Client: How does a nanobody grip a helical surface where greasy leucine, valine and methionine side chains lie among charged and polar ones? My target is an HPt domain-containing protein from Marinobacter.

Target sequence: MNDKPHLDEEALAELKDVMEEEFDVLIQTYLADSRSRIESLEQALSENNPDIFAKTAHSFKGSSINIGAPRLGQVCFEAEKLGKAGALEQAPAVLEQIYTEFREVQQRLENFG

Starting nanobody: QVQLVESGGGLVQAGGSLRLSCAASGNIYRILMSGWYRQTPGSQRELVATIVTLAPGIAGNTNYVDSVKGRFTISGDNAKNTVYLQMSSLKPEDTAVYYCNLLGRNGDDPRYYRYWGQGTQVTVSS

Co-folded model of the target and the binder:
């Protein structure tokens, strides 16, 4: 069982306090960017393009860690490893995990403030 | 200690252009958001433009207040910790003190801090 929290709520609360009104801009930017990256992962898989799959997973990992979503970051890291290894036959399972965790993160971020 | 140094302000005729620069000194990294704000006497500071950089390698996401869309362009150079505001088709209504702002981390501290410049005057004459 993954023991990372869905959100680092303490870090998010500190970030919200510093950013005040602009926190919502950050959150909406992250959510929109994440949806676009999920689409790119799906397309890279359908085109059997492990390089793009790995690069997209890498950036998604980075944005998720920076926003305070460590569990999503970890799943994105697993996807990155698959892309780097060219092992896209395993990618559908990891992409499902990304989708599931992203929906959890989205719900929690939308209810955070 | 982190300091923001603004440059590029001044007096310009309506329809003219200016390019504002803001360079951060000190050990700042992981700039999450940078931007430009402006303020006229008797008013609250107004957001003009921002860049949100979610992670290294992700293109910055830009946002503008409606009154400057199509006329102002914000850009950044993360390698130099510098943010720019290219202002075109300037109007007298753009007259204000412009402040740069960076939200980032420094040193080994995991917290984000907001840093402000001292402000630079932009005056657009009719």
């Amino acid at each position: 069982m993954n023991d990372k929290p869905h959100l680092d709520e303490e870090a998010l609360a500190e970030l919200k306090d510093v950013m005040e009104e602009e926190f919502d801009v950050l959150i909406q930017t992250y959510l929109a960017d994440s949806r676009s990256r999920i689409e790119s992962l799906e397309q890279a898989l359908s085109e059997n393009n492990p390089d793009i799959f790995a690069k997209t997973a890498h950036s998604f990992k980075g944005s998720s860690i920076n926003i305070g979503a460590p569990r999503l970051g970890q799943v994105c890291f697993e996807a990155e490893k698959l892309g780097k290894a060219g092992a896209l036959e395993q990618a559908p399972a990891v992409l499902e995990q990304i989708y599931t965790e992203f929906r959890e993160v989205q719900q929690r971020l939308e209810n955070f403030g | 200690q982190v300091q923001l140094v603004e440059s590029g302000g001044g007096l310009v005729q309506a329809g003219g252009s200016l390019r504002l620069s803001c360079a951060a000194s000190g050990n700042i990294y992981r700039i999450l958001m940078s931007g430009w704000y402006r303020q006229t006497p008797g008013s609250q500071r107004e957001l003009v433009a921002t860049i949100v950089t979610l992670a290294p390698g992700i293109a910055g996401n830009t946002n503008y207040v409606d009154s400057v869309k199509g006329r102002f362009t914000i850009s950044g150079d993360n390698a130099k910790n510098t943010v720019y505001l290219q202002m075109s088709s300037l109007k007298p209504e753009d007259t204000a003190v412009y402040y740069c702002n960076l939200l980032g981390r420094n040193g080994d501290d995991p917290r984000y801090y907001r840093y402000w410049g001292q402000g630079t005057q932009v005056t657009v004459s009719s």

Consultant: It has to cover the greasy patches while accommodating their polar neighbors. All structures and binding changes here are computed, with no laboratory measurement behind them. Numbering is sequential along each chain, not an antibody scheme. Mutated residues are the binder's, and the residues they touch are the target's.

Client: Does the variant with Ile58 to Pro and Arg114 to Asn hold the target more tightly?

Consultant: Seemingly not; its predicted grip loosens sharply. In CDR2, proline gives up isoleucine's packing on Arg37 and Ser59. In CDR3, asparagine keeps a hydrogen bond to the Val18 backbone but loses the one to Met19 and the salt bridge with Glu22. Either mutation could be responsible.

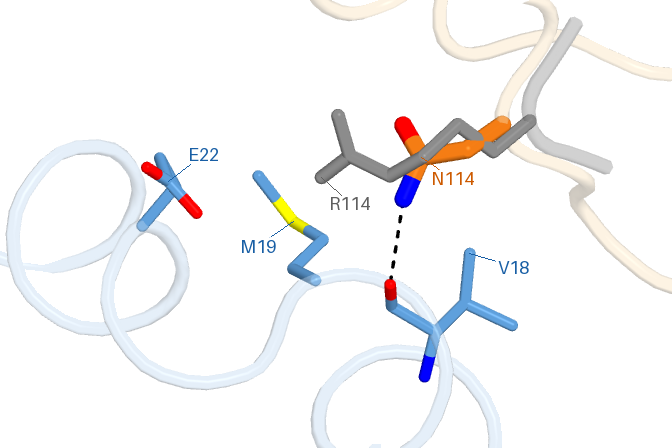
Arg114 to Asn near target Val18, Met19 and Glu22, with the old side chain gray, the new one orange and target residues blue. The close-ups each come from a single predicted structure, whose polar contacts are dashed; only those that persist from model to model count as bonds in the text.

Client: Where does Ala55 to Lys land relative to the running best?

Consultant: Far below it, as modelled. This CDR2 alanine sits against Gly62 and Ser63. Lysine touches Ser59 instead, and binder Ile58 loses its contacts, suggesting too little room for a long, charged side chain.

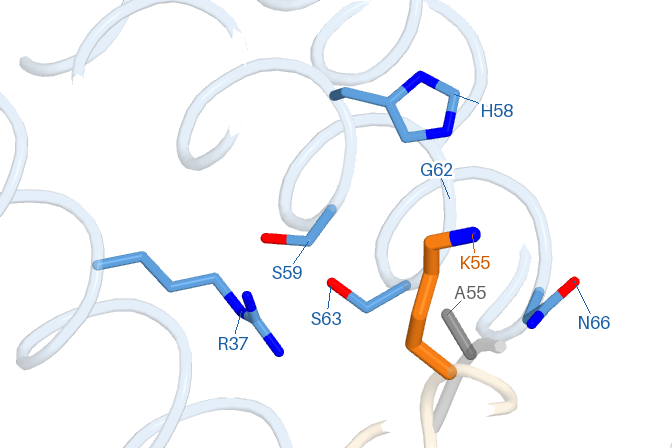
Ala55 to Lys near target Ser59, Gly62 and Ser63.

Client: I only have budget for variants that improve binding. Does Leu54 to Ile qualify?

Consultant: It doesn't; predicted binding goes down. This CDR2 leucine rests on Thr29, Tyr30, Asp33 and Ser63, with its backbone hydrogen-bonded to Asn66. Isoleucine trades Asp33 for Leu26, which binder Leu32 stops touching. Both are greasy, so shape probably matters.

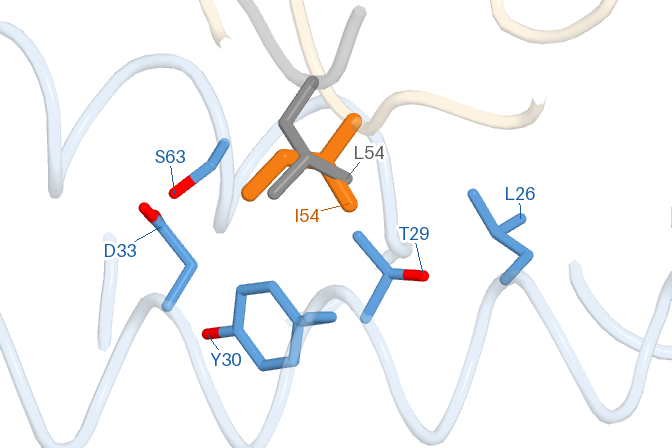
Leu54 to Ile near target Leu26, Thr29, Tyr30 and Asp33.

Client: Does Asp109 to Ser tighten the hold?

Consultant: Seemingly not; the computed grip stays similar. Neither side chain makes a lasting contact from this CDR3 position.

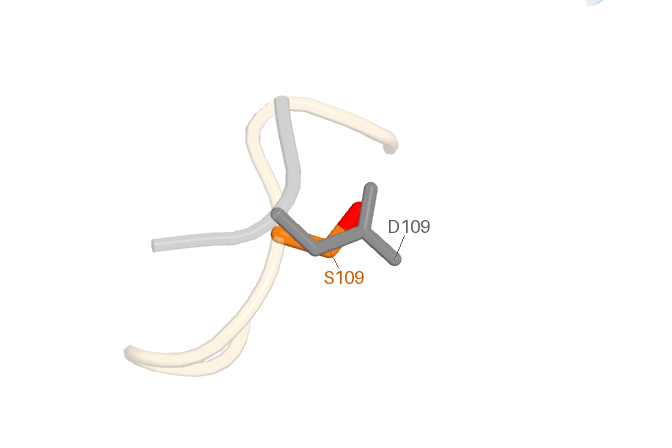
Asp109 to Ser, with no target residue near enough to draw.

Client: Where does Arg30 to Gln with Tyr112 to Trp land?

Consultant: Above the running best in the predictions, so both mutations carry forward. In CDR1, glutamine only grazes Asn66, which arginine hydrogen-bonded. In CDR3, tryptophan keeps tyrosine's packing on Leu15 and also reaches Asn66. The broader ring may help, but the two effects can't be separated.

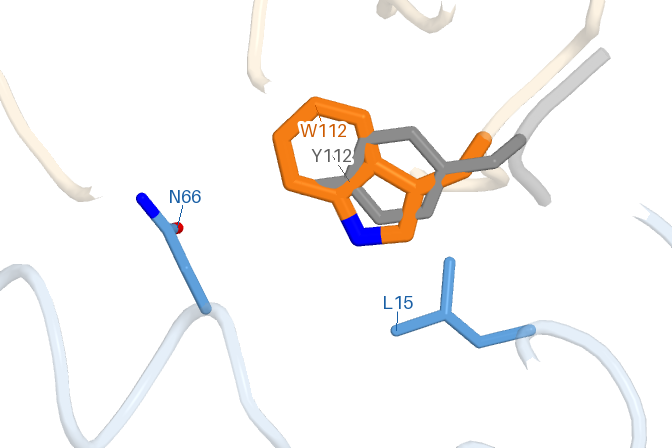
Tyr112 to Trp near target Leu15 and Asn66.

Client: Does Thr50 to Glu with Val52 to Pro qualify for my budget?

Consultant: It doesn't; expected binding drops steeply. In CDR2, threonine merely brushes Val25, whereas glutamate puts its negative charge beside Glu22. Proline retains valine's contact with Thr29. Repulsion is plausible, though proline may also distort the loop.

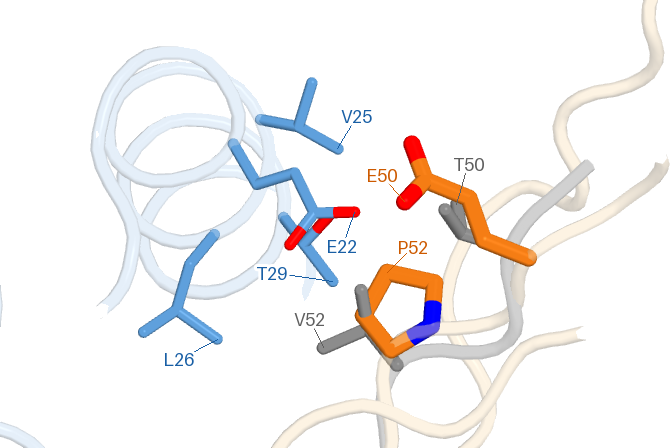
Thr50 to Glu and Val52 to Pro near target Glu22, Val25 and Thr29.

Client: Is the grip tighter with Ile58 to Asn and Leu103 to Asn?

Consultant: Seemingly not; it loosens in the model. Asn58 replaces packing on Asp33, Arg37 and Ser59 with a hydrogen bond to Arg37. Asn103, in CDR3, stays on Met19 and bonds to Glu22, while binder Arg114 lets go of Val18. The new bonds apparently don't repay the lost contacts.

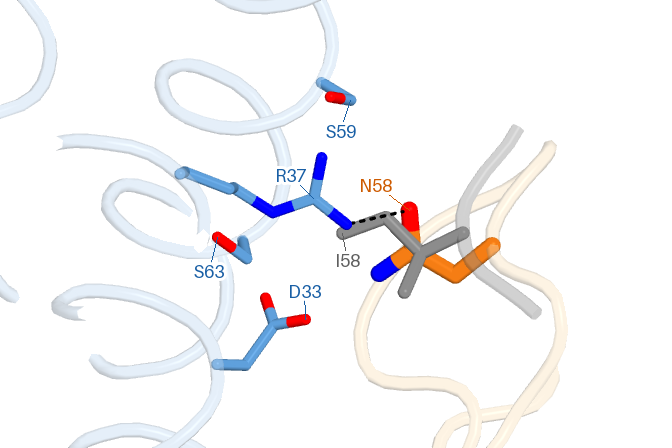
Ile58 to Asn near target Asp33, Arg37 and Ser59.

Client: Where does Ile58 to Val land?

Consultant: Below the running best, by prediction. One carbon shorter, valine keeps Arg37 but misses Asp33 and Ser59. Isoleucine's reach seems useful, since even polar residues offer carbon atoms to pack against.

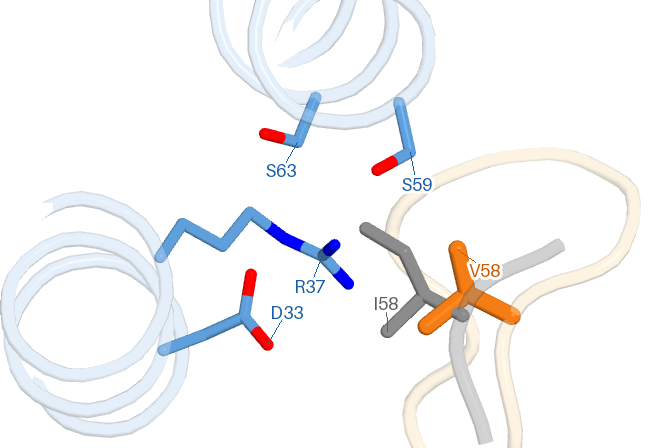
Ile58 to Val near target Asp33, Arg37 and Ser59.

Client: Does Leu54 to Met with Trp112 to His make the cut?

Consultant: It doesn't; computed binding falls a long way. Methionine keeps leucine's contacts and adds Leu26, while the smaller histidine keeps Leu15 but loses Asn66. That loss may contribute, but neither mutation is isolated here.

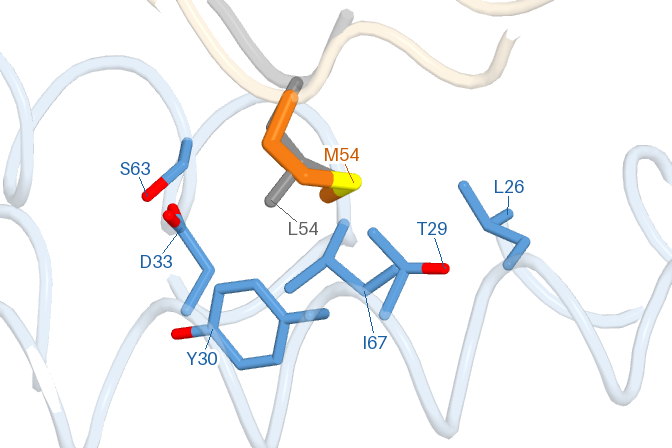
Leu54 to Met near target Leu26, Thr29, Tyr30 and Asp33.

Client: Does Leu54 to Phe hold on more tightly?

Consultant: Seemingly not; the predicted grip is much looser. The ring adds Leu26 and Ser63, but the backbone bond to Asn66 disappears, and binder Ala55 leaves Gly62 and Ser63. The extra bulk probably unseats the loop.

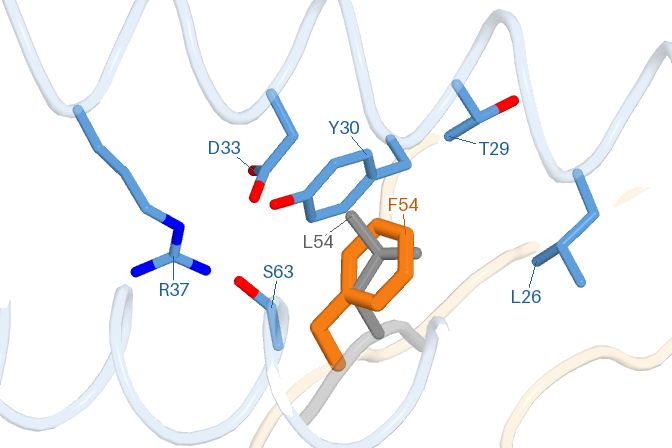
Leu54 to Phe near target Leu26, Tyr30 and Ser63.

Client: And where does Leu54 to Gln land?

Consultant: Far below the running best, as computed. Glutamine touches Tyr30 and Ser63 but loses Thr29, Asp33 and the Asn66 bond. A polar amide seems a poor substitute for leucine's branched, greasy tip.

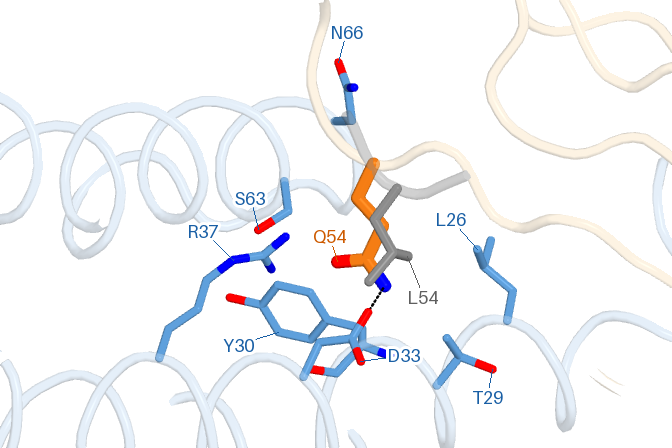
Leu54 to Gln near target Thr29, Tyr30, Asp33 and Asn66.

Client: Does Val52 to Ile earn a place in my budget?

Consultant: It qualifies; predicted binding goes up, making this the running best. Valine touches only Thr29, while isoleucine also reaches Val25 and Leu26. Binder Met33 leaves Val25, but the added carbon likely covers this greasy patch better.

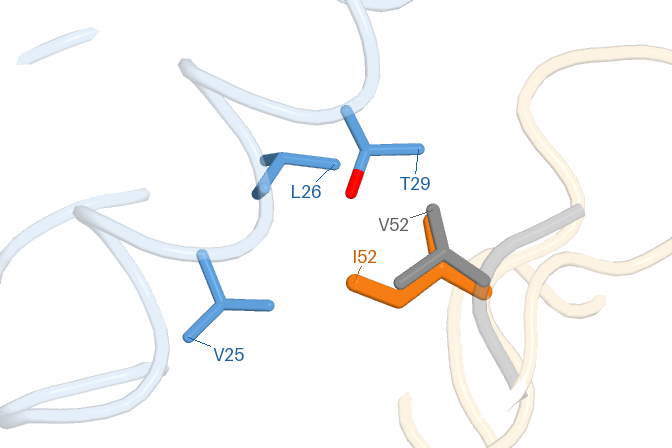
Val52 to Ile near target Val25, Leu26 and Thr29.

Client: Do Leu32 to Arg and Leu103 to Ser strengthen the hold?

Consultant: Seemingly not; the modelled grip weakens greatly. In CDR1, arginine abandons leucine's packing on Leu15 and Leu26. Serine keeps Met19 but loses Val18. Both put polar groups where the target is greasy, so either may hurt.

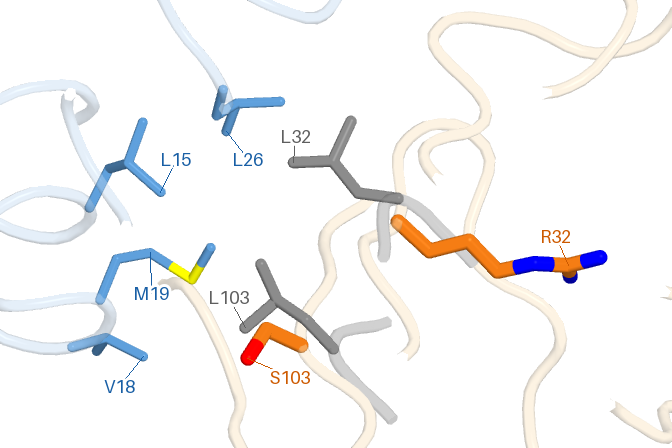
Leu32 to Arg and Leu103 to Ser near target Leu15, Val18, Met19 and Leu26.

Client: Where does Leu103 to Val land?

Consultant: Above the running best in the predictions, and it carries forward. Valine touches Val18 and Met19 just as leucine does, while binder Leu32 loses Leu15. The contacts don't explain the gain.

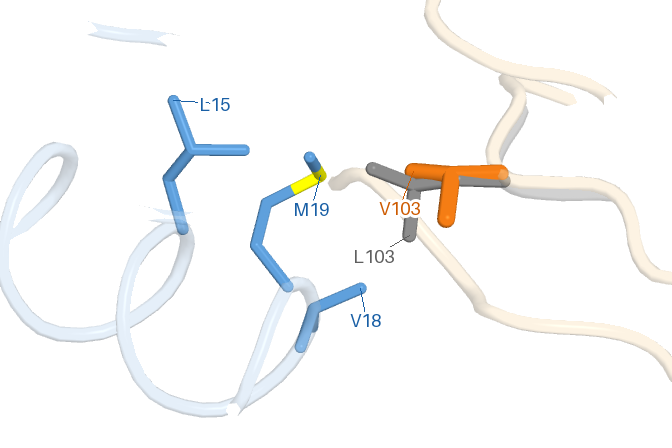
Leu103 to Val near target Leu15, Val18 and Met19.

Client: Does Gly57 to Asp qualify?

Consultant: It doesn't; expected binding is flat. This CDR2 glycine has no stable partner, and aspartate's new contact with Ser59 apparently adds little.

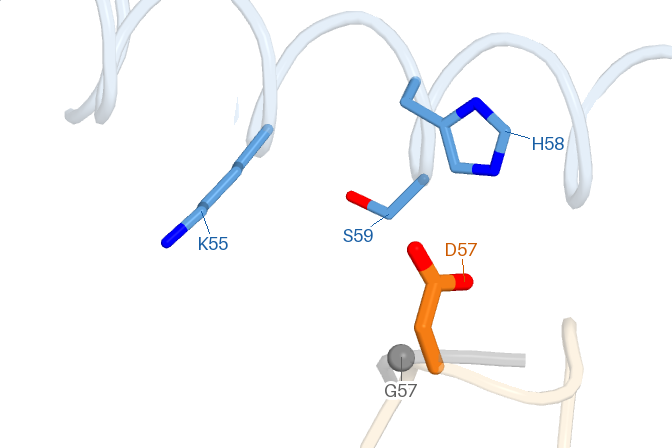
Gly57 to Asp near target Lys55, His58 and Ser59.

Client: Does Met33 to His grip more firmly?

Consultant: Seemingly not; the predicted grip stays similar. In CDR1, histidine keeps methionine's contact with Met19 but drops Glu22. Binder Leu47, in the framework, now touches that glutamate, perhaps compensating.

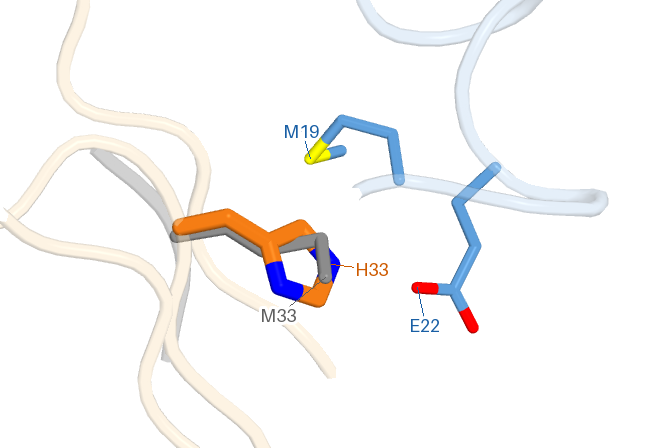
Met33 to His near target Met19 and Glu22.

Client: Where does Leu54 to Arg with Ala55 to Ile land?

Consultant: Far below the running best, as modelled. Arginine keeps none of leucine's contacts, isoleucine trades Gly62 for Leu26, and the nanobody shifts on the target. Both enlarge side chains in what seems a tight spot.

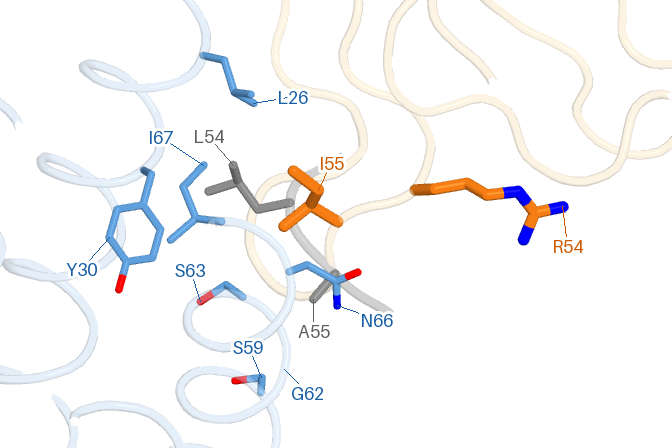
Leu54 to Arg and Ala55 to Ile near target Leu26, Tyr30, Gly62 and Ser63.

Client: Is Arg105 to Lys worth my budget?

Consultant: No; computed binding is flat. This CDR3 arginine hydrogen-bonds to Asn66, which lysine only skims, so that bond appears dispensable.

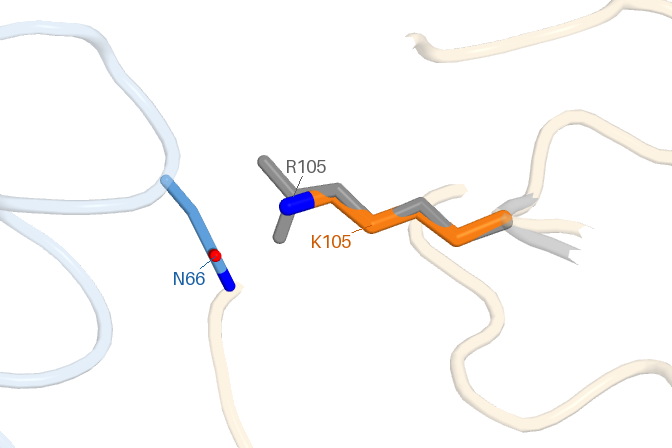
Arg105 to Lys near target Asn66.

Client: Which design is best overall?

Consultant: The one combining Arg30 to Gln, Val52 to Ile, Leu103 to Val and Tyr112 to Trp. It is predicted to bind far better than the start, with a confidently modelled interface.

Final nanobody: QVQLVESGGGLVQAGGSLRLSCAASGNIYQILMSGWYRQTPGSQRELVATIITLAPGIAGNTNYVDSVKGRFTISGDNAKNTVYLQMSSLKPEDTAVYYCNLVGRNGDDPRWYRYWGQGTQVTVSS

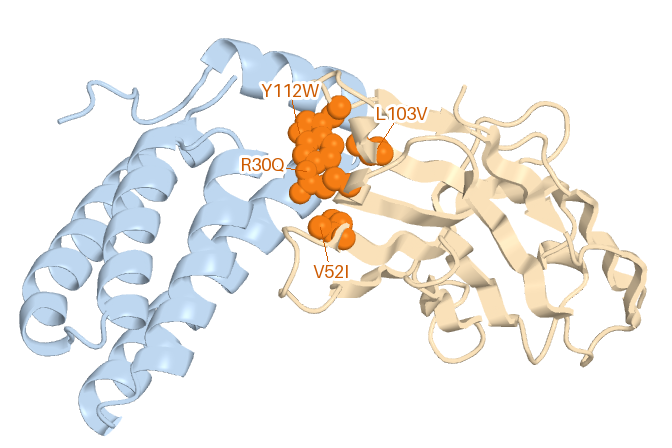
The final complex, with the target pale blue, the binder pale orange and side chains that differ from the start as orange spheres.

Client: What does this target want from a binder?

Consultant: The predictions favor greasy side chains of the right size and shape. In CDR2, that means Ile52 on target Val25 and Leu26, Leu54 against Thr29, Tyr30 and Asp33, a small Ala55 beside Gly62 and Ser63, and Ile58 reaching Arg37 and Ser59. In CDR3, they favor Val103 on target Val18 and Met19.

With less certainty, since these changed only in pairs, they favor binder Leu32 on target Leu26, binder Trp112 across target Leu15 and Asn66, and binder Arg114 paired with target Glu22. That glutamate also accepts a hydrogen bond from the binder's framework Tyr37, which goes untested.

They argue against replacing Leu54, enlarging Ala55 or shortening Ile58, and more tentatively against negative charge near target Glu22 or polar groups on the greasy patches. Binder positions 33, 57, 105 and 109 tolerate the substitutions tried without predicted gain.